# A minibinder for Holliday junction resolvase, change by change

The starting design is a 68-residue minibinder that rests its second and third helices on the strands and adjoining loops of a Holliday junction resolvase. Nothing here is measured: every structure and every effect on binding is predicted.

Target sequence: MFSNKKGYRVERKIRLMLSESGWHVIRSGGSLGEYDLIAFKRKKCVFFQVKSTSKKSLYYYGYSKPSFFGFPFLLVVDFGYGNIRILKPKKRVRSTEGEKFKEYLRKNT

Starting design: MNFEKYPRTPESLREILKELEKSAPKDIVEGVRWTIEQILEEKDPERKRNLNELLDAILKIYRRKRAQ

The predicted pose of the binder on its target:
Amino acid sequence: MFSNKKGYRVERKIRLMLSESGWHVIRSGGSLGEYDLIAFKRKKCVFFQVKSTSKKSLYYYGYSKPSFFGFPFLLVVDFGYGNIRILKPKKRVRSTEGEKFKEYLRKNT
Amino acid sequence: MNFEKYPRTPESLREILKELEKSAPKDIVEGVRWTIEQILEEKDPERKRNLNELLDAILKIYRRKRAQ
Repeated sequence: MFSNKKGYRVERKIRLMLSESGWHVIRSGGSLGEYDLIAFKRKKCVFFQVKSTSKKSLYYYGYSKPSFFGFPFLLVVDFGYGNIRILKPKKRVRSTEGEKFKEYLRKNT
Repeated sequence: MNFEKYPRTPESLREILKELEKSAPKDIVEGVRWTIEQILEEKDPERKRNLNELLDAILKIYRRKRAQ
């Protein structure tokens, strides 16, 4: 279920980036979940929540623990203009924080 | 619940879901973890797809019960 058109497009972009990098990806089936995607590669499983904003900061009030079901939980934030960041969840995420998502994907080959 | 007793056929996976609908939250969490572990080890694309469907279904049960 789509919460809005922009959120759907960003989530799909992230899912495709993961798939193109060799991850097997499963989408969340619900709009009220703590995560959007579950991704598998080699012996790793990671839960992702995807957010986007046109502002320089994102305020995040969702699931805030570093793991979900005992697997890593990471926040992926698309700030636009190719600036996609990945990090452990926190309440305020500035567009310069975290690791660049493309670097994360490259390191997890 | 003893997930290892179920063969990984669509029929037996549906049986797992029926049991989980009646189960306590901790058994549902265990089911999620077990299913993820099976997906990580599974090499056959068709069996992996069946496990993906099972995982999605278990997570829906988890969310539904937590929302109550």

On the binder's helix 2, Val29, Val32 and Arg33 gather around target Phe69, while Ile36, Ile39 and Leu40 cover target Phe40. Helix 3 runs from target His24, which hydrogen-bonds to binder Asn52, past target Tyr35, which meets binder Leu59, to target Glu34, which forms a salt bridge with binder Arg66. Each variant is compared with its parent, the best design up to that point.

## The target's strands

What happens to binding with Ile36→Val and Asn52→Asp?

Predicted binding increases, and this variant becomes the parent. Val36 stays against target Phe40, Cys45 and Phe71 but no longer reaches Phe47, while Asp52 keeps the hydrogen bond to target His24. Binder Arg33 shifts its side chain from target Phe69 to Phe71, and binder Arg63 loses its hydrogen bond to target Tyr35. A carboxylate may suit the histidine better than an amide does, but neither change is tested alone.

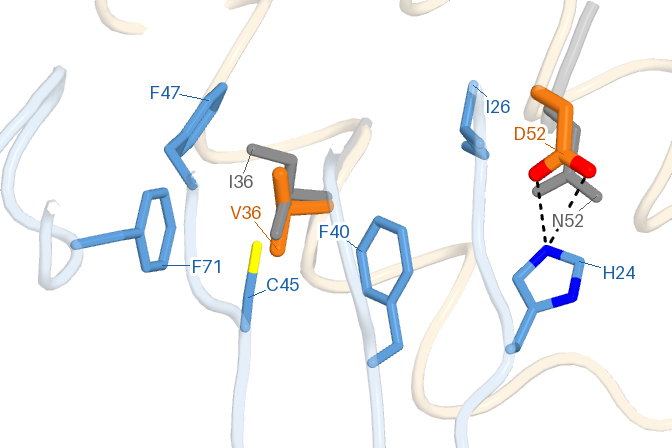
Ile36→Val and Asn52→Asp, with old side chains gray, new ones orange, and target His24, Ile26, Phe40, Cys45, Phe47 and Phe71 blue. The close-ups each come from a single predicted structure, whose polar contacts are dashed; the text follows the consensus of the predictions, so the two can differ.

Does a variant with Val32→Leu and Asp56→Glu bind more or less avidly than the parent?

Less avidly, by prediction. Binder Leu32 touches target Phe71 as well as Phe69, and Glu56 reaches target Ile26 while keeping the hydrogen bond to the backbone of target Gly29. These added contacts do not explain the decline.

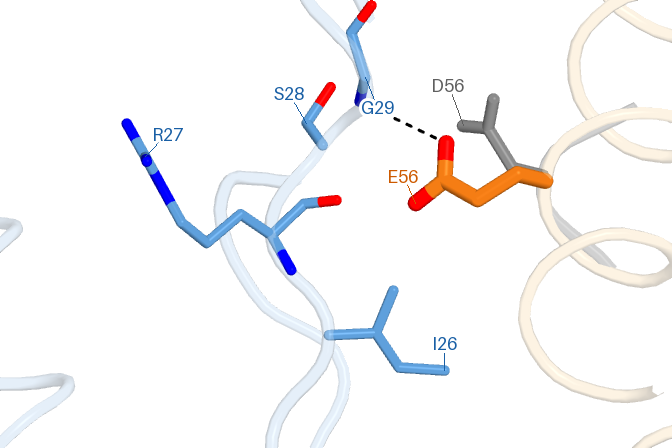
Asp56→Glu beside target Ile26, Arg27, Ser28 and Gly29.

## Around target Glu34 and Tyr35

Are Leu59→Met and Arg66→His worth making?

Probably not; binding is predicted to fall sharply. Met59 meets target Tyr35 and Phe69 as leucine does, but His66 gives up the salt bridge to target Glu34. Histidine is shorter than arginine and mostly uncharged, which could account for that lost contact, though the more flexible methionine may also contribute to the fall.

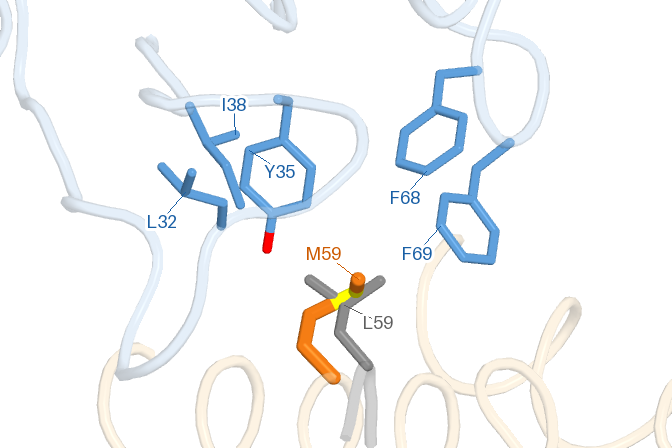
Leu59→Met among target Leu32, Tyr35, Ile38, Phe68 and Phe69.

Should we expect Leu59→Val to improve the binder?

No, expect a decline. Valine still touches target Phe69 but loses Tyr35. It is one carbon shorter than leucine, and apparently cannot span the two rings.

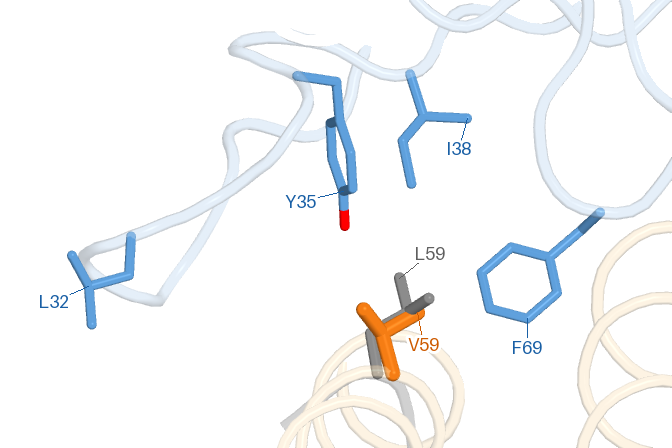
Leu59→Val with target Leu32, Tyr35, Ile38 and Phe69.

Do Val29→Ile, Asp52→Glu and Arg63→Glu together help or harm binding?

They do great harm to predicted binding. Ile29 keeps target Phe69 and Glu52 keeps the hydrogen bond to target His24, although binder Lys48 leaves that histidine. Arg63 in the parent bonds to the backbone of target Leu32 and pairs with target Glu34; Glu63 instead lies against target Gly30 and Leu32 and bonds to the Ser31 backbone. Placing a negative charge near target Glu34 is a plausible cost, but it is not isolated here.

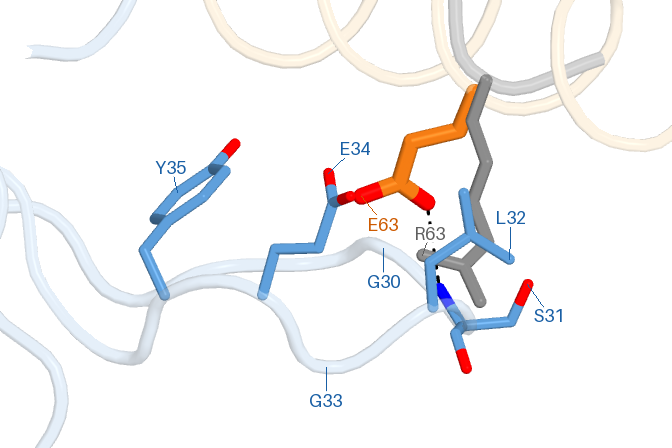
Arg63→Glu beside the target stretch from Gly30 to Tyr35.

## Around target Phe40, Ile38 and Ile26

Does the Leu40→Glu variant retain, exceed or fall short of the parent's binding?

It is predicted to fall far short. Binder Leu40 lies against target Phe40 and Lys43, and with glutamate there the binder cannot be placed reliably. Despite the nearby lysine, this site seems to need a nonpolar cover for the aromatic ring.

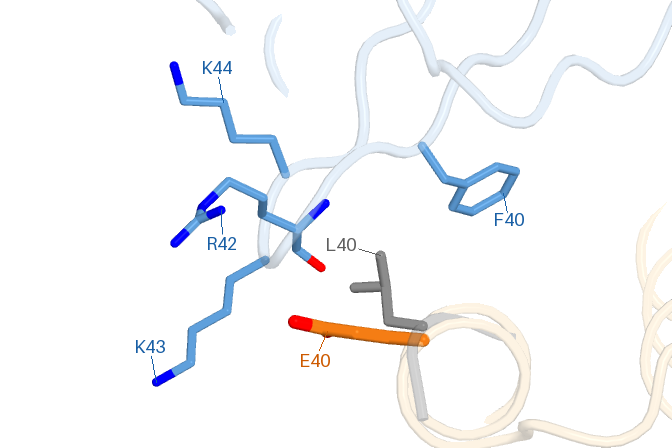
Leu40→Glu laid onto the parent's pose, near target Phe40, Arg42, Lys43 and Lys44.

What does Leu55→Tyr do to binding?

Computed binding decreases steeply. Leucine contacts target Ile38, whereas the tyrosine variant has no dependable bound arrangement. A large ring with a polar tip is probably too much for the space over the strands.

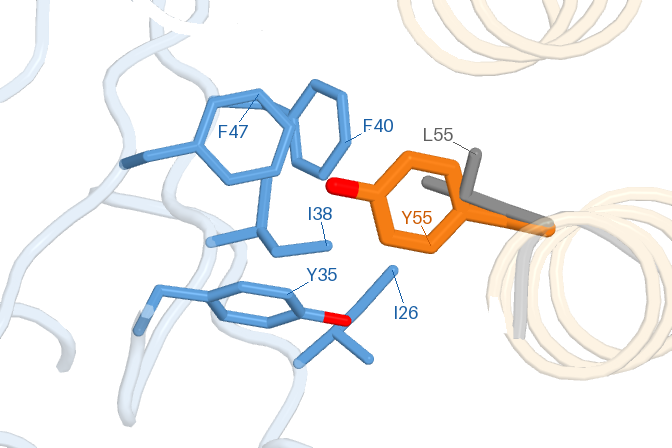
Leu55→Tyr laid onto the parent's pose, with target Ile26, Tyr35, Ile38, Phe40 and Phe47.

With Asp56→Leu, is the target held less or more avidly?

More avidly, in the prediction, and this variant is the new parent. Aspartate's hydrogen bond to the backbone of target Gly29 gives way to a nonpolar contact with target Ile26, and binder Leu59 and Lys60 both gain contact with target Leu32. Burying leucine beside these greasy residues is likely worth more than the bond, since a carboxylate pays heavily for leaving water.

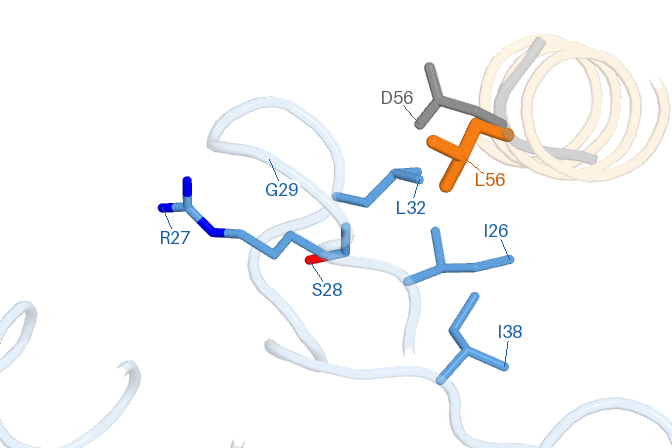
Asp56→Leu near target Ile26, Ser28, Gly29, Leu32 and Ile38.

Is it worth combining Arg33→Ser, Leu56→Gly and Leu59→Tyr?

Probably not; a large loss of binding is predicted, with no trustworthy placement on the target. In the parent, Arg33 holds the target's Phe69 backbone and Phe71, Leu56 covers target Ile26, and Leu59 sits among target Leu32, Tyr35 and Phe69. Trimming the first two may remove support and enlarging the third may cause crowding, but their shares cannot be separated.

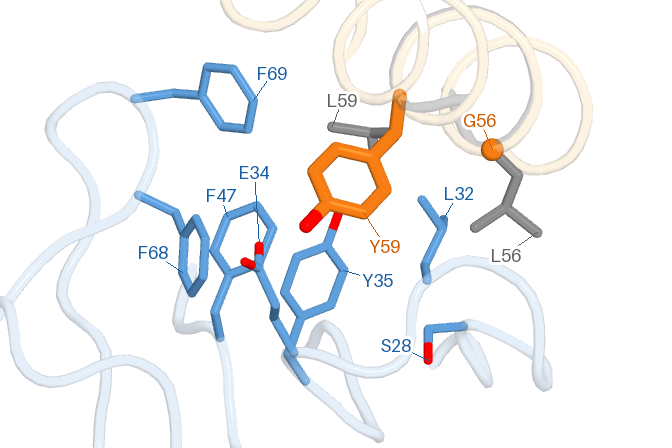
Leu59→Tyr and Leu56→Gly laid onto the parent's pose, near target Ser28, Leu32, Tyr35, Phe47 and Phe69.

If we introduce Leu55→Val, should the binder improve?

No, expect no meaningful change, so the parent stays. Leu55 now only grazes target Ile26, Ile38 and Phe40. Valine makes no lasting contact, and the binder sits differently. This position appears to tolerate a smaller side chain much better than it does tyrosine.

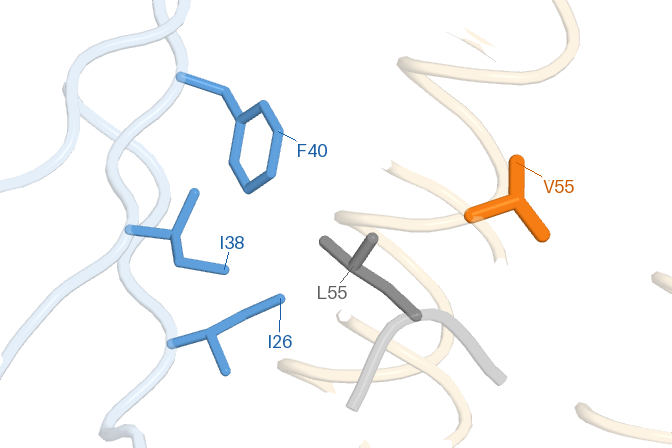
Leu55→Val with target Ile26, Ile38 and Phe40.

## Around target Phe69

Put plainly, do Val29→Tyr and Arg66→Thr help or harm?

Neither, really: predicted binding is about the same, and the pair is not kept. Tyr29 touches target Phe69 just as valine does. Arg66 has no stable target partner in this parent, nor does threonine, so there may be little to lose there.

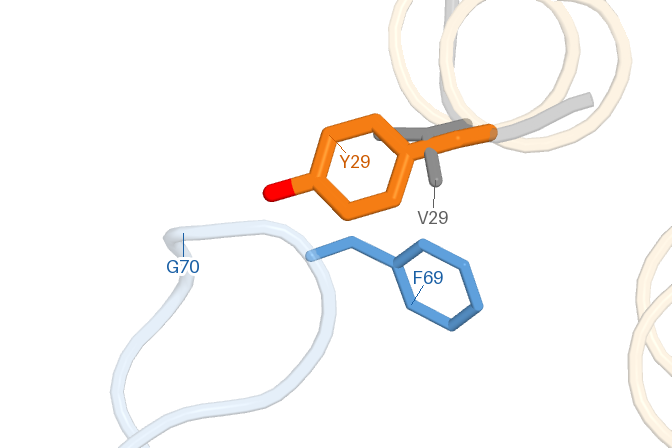
Val29→Tyr beside target Phe69 and Gly70.

Does Tyr62→Glu leave binding above, below or level with the parent's?

About level, as modelled, and the parent is unchanged. Either side chain leans on target Phe69, suggesting that the binder needs no ring here. Binder Leu56 gains target Ser28, while binder Arg63 trades a hydrogen bond to the backbone of target Ser31 for a salt bridge with target Glu34.

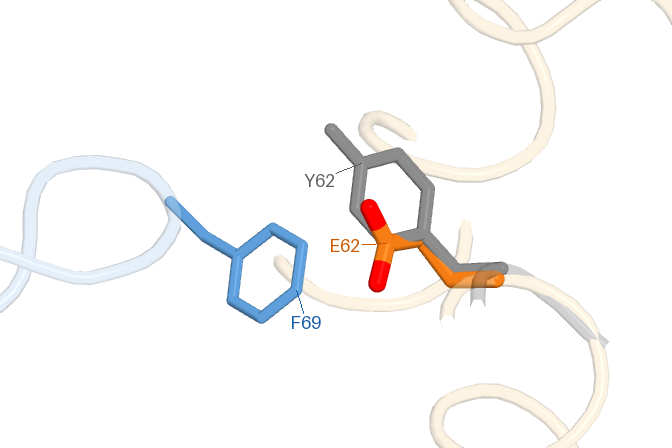
Tyr62→Glu beside target Phe69.

What happens when Pro7→Gly, Ala24→Gly and Tyr62→Glu come together?

Predicted binding increases, and all three are carried forward. Binder positions 7 and 24 lie in loops, with no persistent target contact before or after. Glu62 stays on target Phe69, binder Leu55 and Leu56 gain target Phe40 and Ser28 respectively, and binder Arg63 loses its bond to the target's Ser31 backbone. Since Tyr62→Glu alone is neutral, one or both glycines seem to matter, perhaps by letting the helices settle. The contacts do not show how.

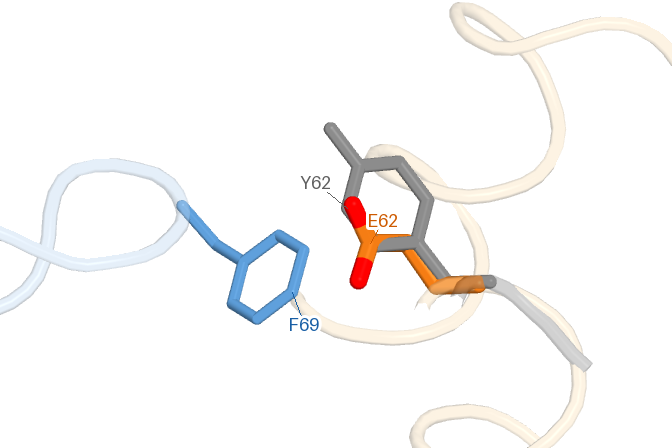
The Tyr62→Glu change of this variant, with target Phe69.

## Between target Phe40 and Leu32

Would Leu40→Met with Leu56→Phe make the binder less or more avid?

Less avid, by prediction. Met40 keeps target Phe40 and Lys43 and adds Lys44 and Cys45. Phe56 keeps target Ser28 but exchanges Ile26 for Leu32, and binder Leu55 comes off target Phe40. The new side chains may reach further at the expense of a close fit over the strands.

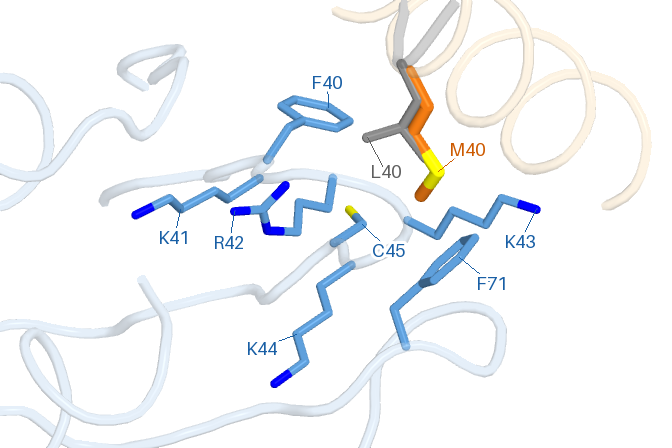
Leu40→Met with target Phe40, Lys43, Lys44, Cys45 and Phe71.

How about Leu40→Ile, Leu59→His and Glu62→Ala: are they worthwhile?

Probably not; binding is expected to weaken. The binder shifts position, and none of the new residues holds on to the target. Position 40 loses target Phe40 and Lys43, position 59 loses target Leu32, Tyr35, Phe47 and Phe69, and position 62 also leaves Phe69. A polar histidine in that largely nonpolar pocket is one possible cause.

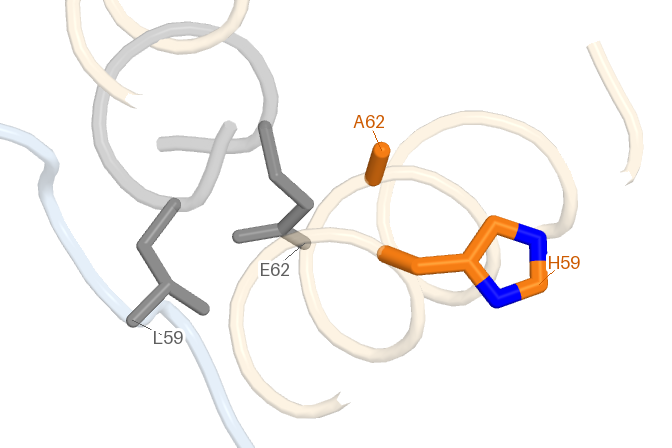
Leu59→His and Glu62→Ala, with the parent laid onto the variant's pose.

Can we expect an improvement from Val36→Thr and Leu59→Phe?

No, expect a steep decline. Thr36 keeps valine's contacts with target Phe40, Cys45 and Phe71. Phe59 keeps target Phe47 and Phe69 but moves from Leu32 and Tyr35 to Ile38 and Phe68. Binder Arg33 also loses target Phe71, and binder Leu56 loses target Ser28. A hydroxyl among nonpolar neighbours, an oversized ring, or both could be responsible.

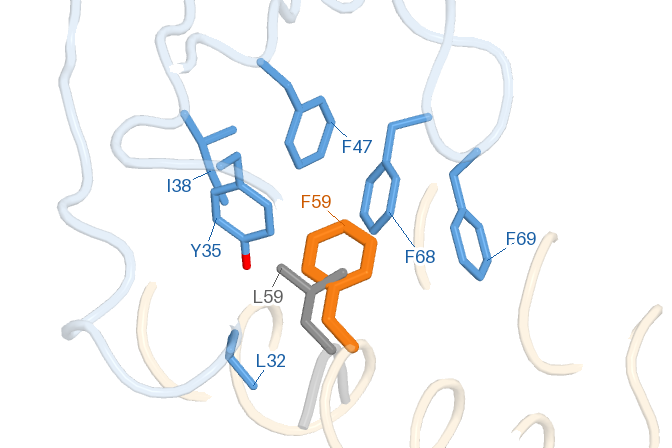
Leu59→Phe among target Leu32, Tyr35, Ile38, Phe47, Phe68 and Phe69.

## Target Phe71, His24 and Glu34

Is binding helped or harmed by Arg33→Tyr, Val36→Ser and Asp52→Ile?

Harmed severely, according to the prediction. Tyr33 touches target Lys43 and Phe71 but lacks arginine's bond to the Phe69 backbone. Ser36 retains only target Phe40, and Ile52 keeps target Ile26 while losing His24. Other helix 2 residues pick up target Phe71 and Arg42, as binder Leu40, Lys48 and Leu56 shed contacts. Lost hydrogen bonds and a small polar residue at 36 may each contribute.

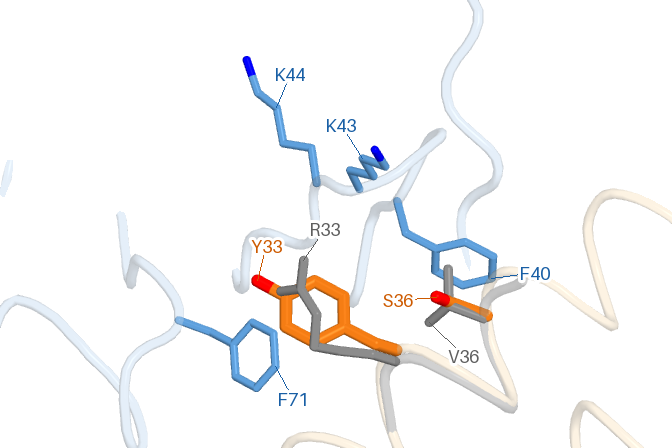
Arg33→Tyr and Val36→Ser near target Phe40, Lys43, Lys44 and Phe71, with the parent laid onto the variant's pose.

Does a variant with Asp52→Glu, Arg63→Ala and Arg66→Tyr match, exceed or fall short of the parent?

Its computed binding falls short. The binder adopts another pose, in which none of these residues steadily engages the target. The hydrogen bond from position 52 to target His24 is gone, as are the arginines' salt bridges to target Glu34. These polar contacts may together help hold helix 3 in place.

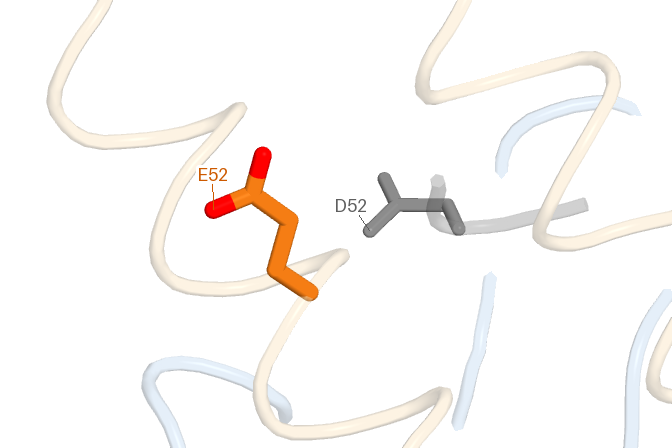
Asp52→Glu, with the parent laid onto the variant's pose.

## The whole interface

The best design carries Pro7→Gly, Ala24→Gly, Ile36→Val, Asn52→Asp, Asp56→Leu and Tyr62→Glu. It is predicted to bind far better than the starting design, and its interface is modelled with confidence.

Final design: MNFEKYGRTPESLREILKELEKSGPKDIVEGVRWTVEQILEEKDPERKRNLDELLLAILKIERRKRAQ

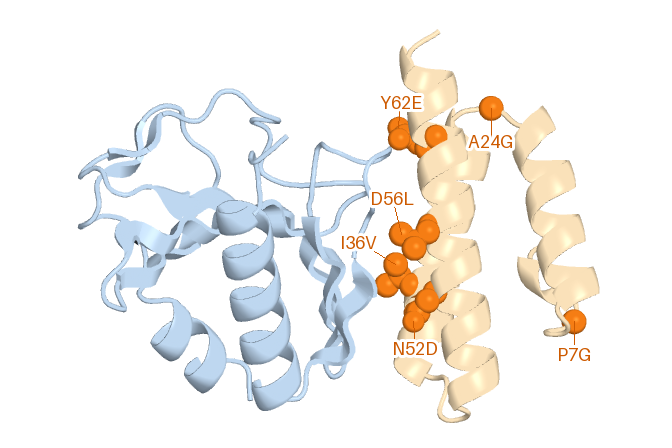
The final complex, with the target pale blue, the binder pale orange, and side chains that differ from the start as orange spheres.

The predictions favor a core of medium-sized aliphatic side chains on the binder: valine at 36 and leucine at 40 around target Phe40, leucine at 56 on target Ile26, and leucine at 59 between target Tyr35 and Phe69. Single changes support the three leucines, while the case for valine rests on combined changes.

Around that core, and again on evidence from combinations, they favor Arg33 at the backbone of target Phe69, Asp52 at target His24, and Arg63 near target Glu34, along with glycines in the binder's loops. Binder positions 29, 62 and 66 appear more forgiving, each accepting a replacement in at least one variant.

They argue against glutamate at binder position 40, tyrosine at 55 and valine at 59, and less directly against polar residues at 36 or rings at 59. Extra contacts alone do not ensure better predicted binding; matching each side chain's size and polarity to its patch of the target seems to matter more.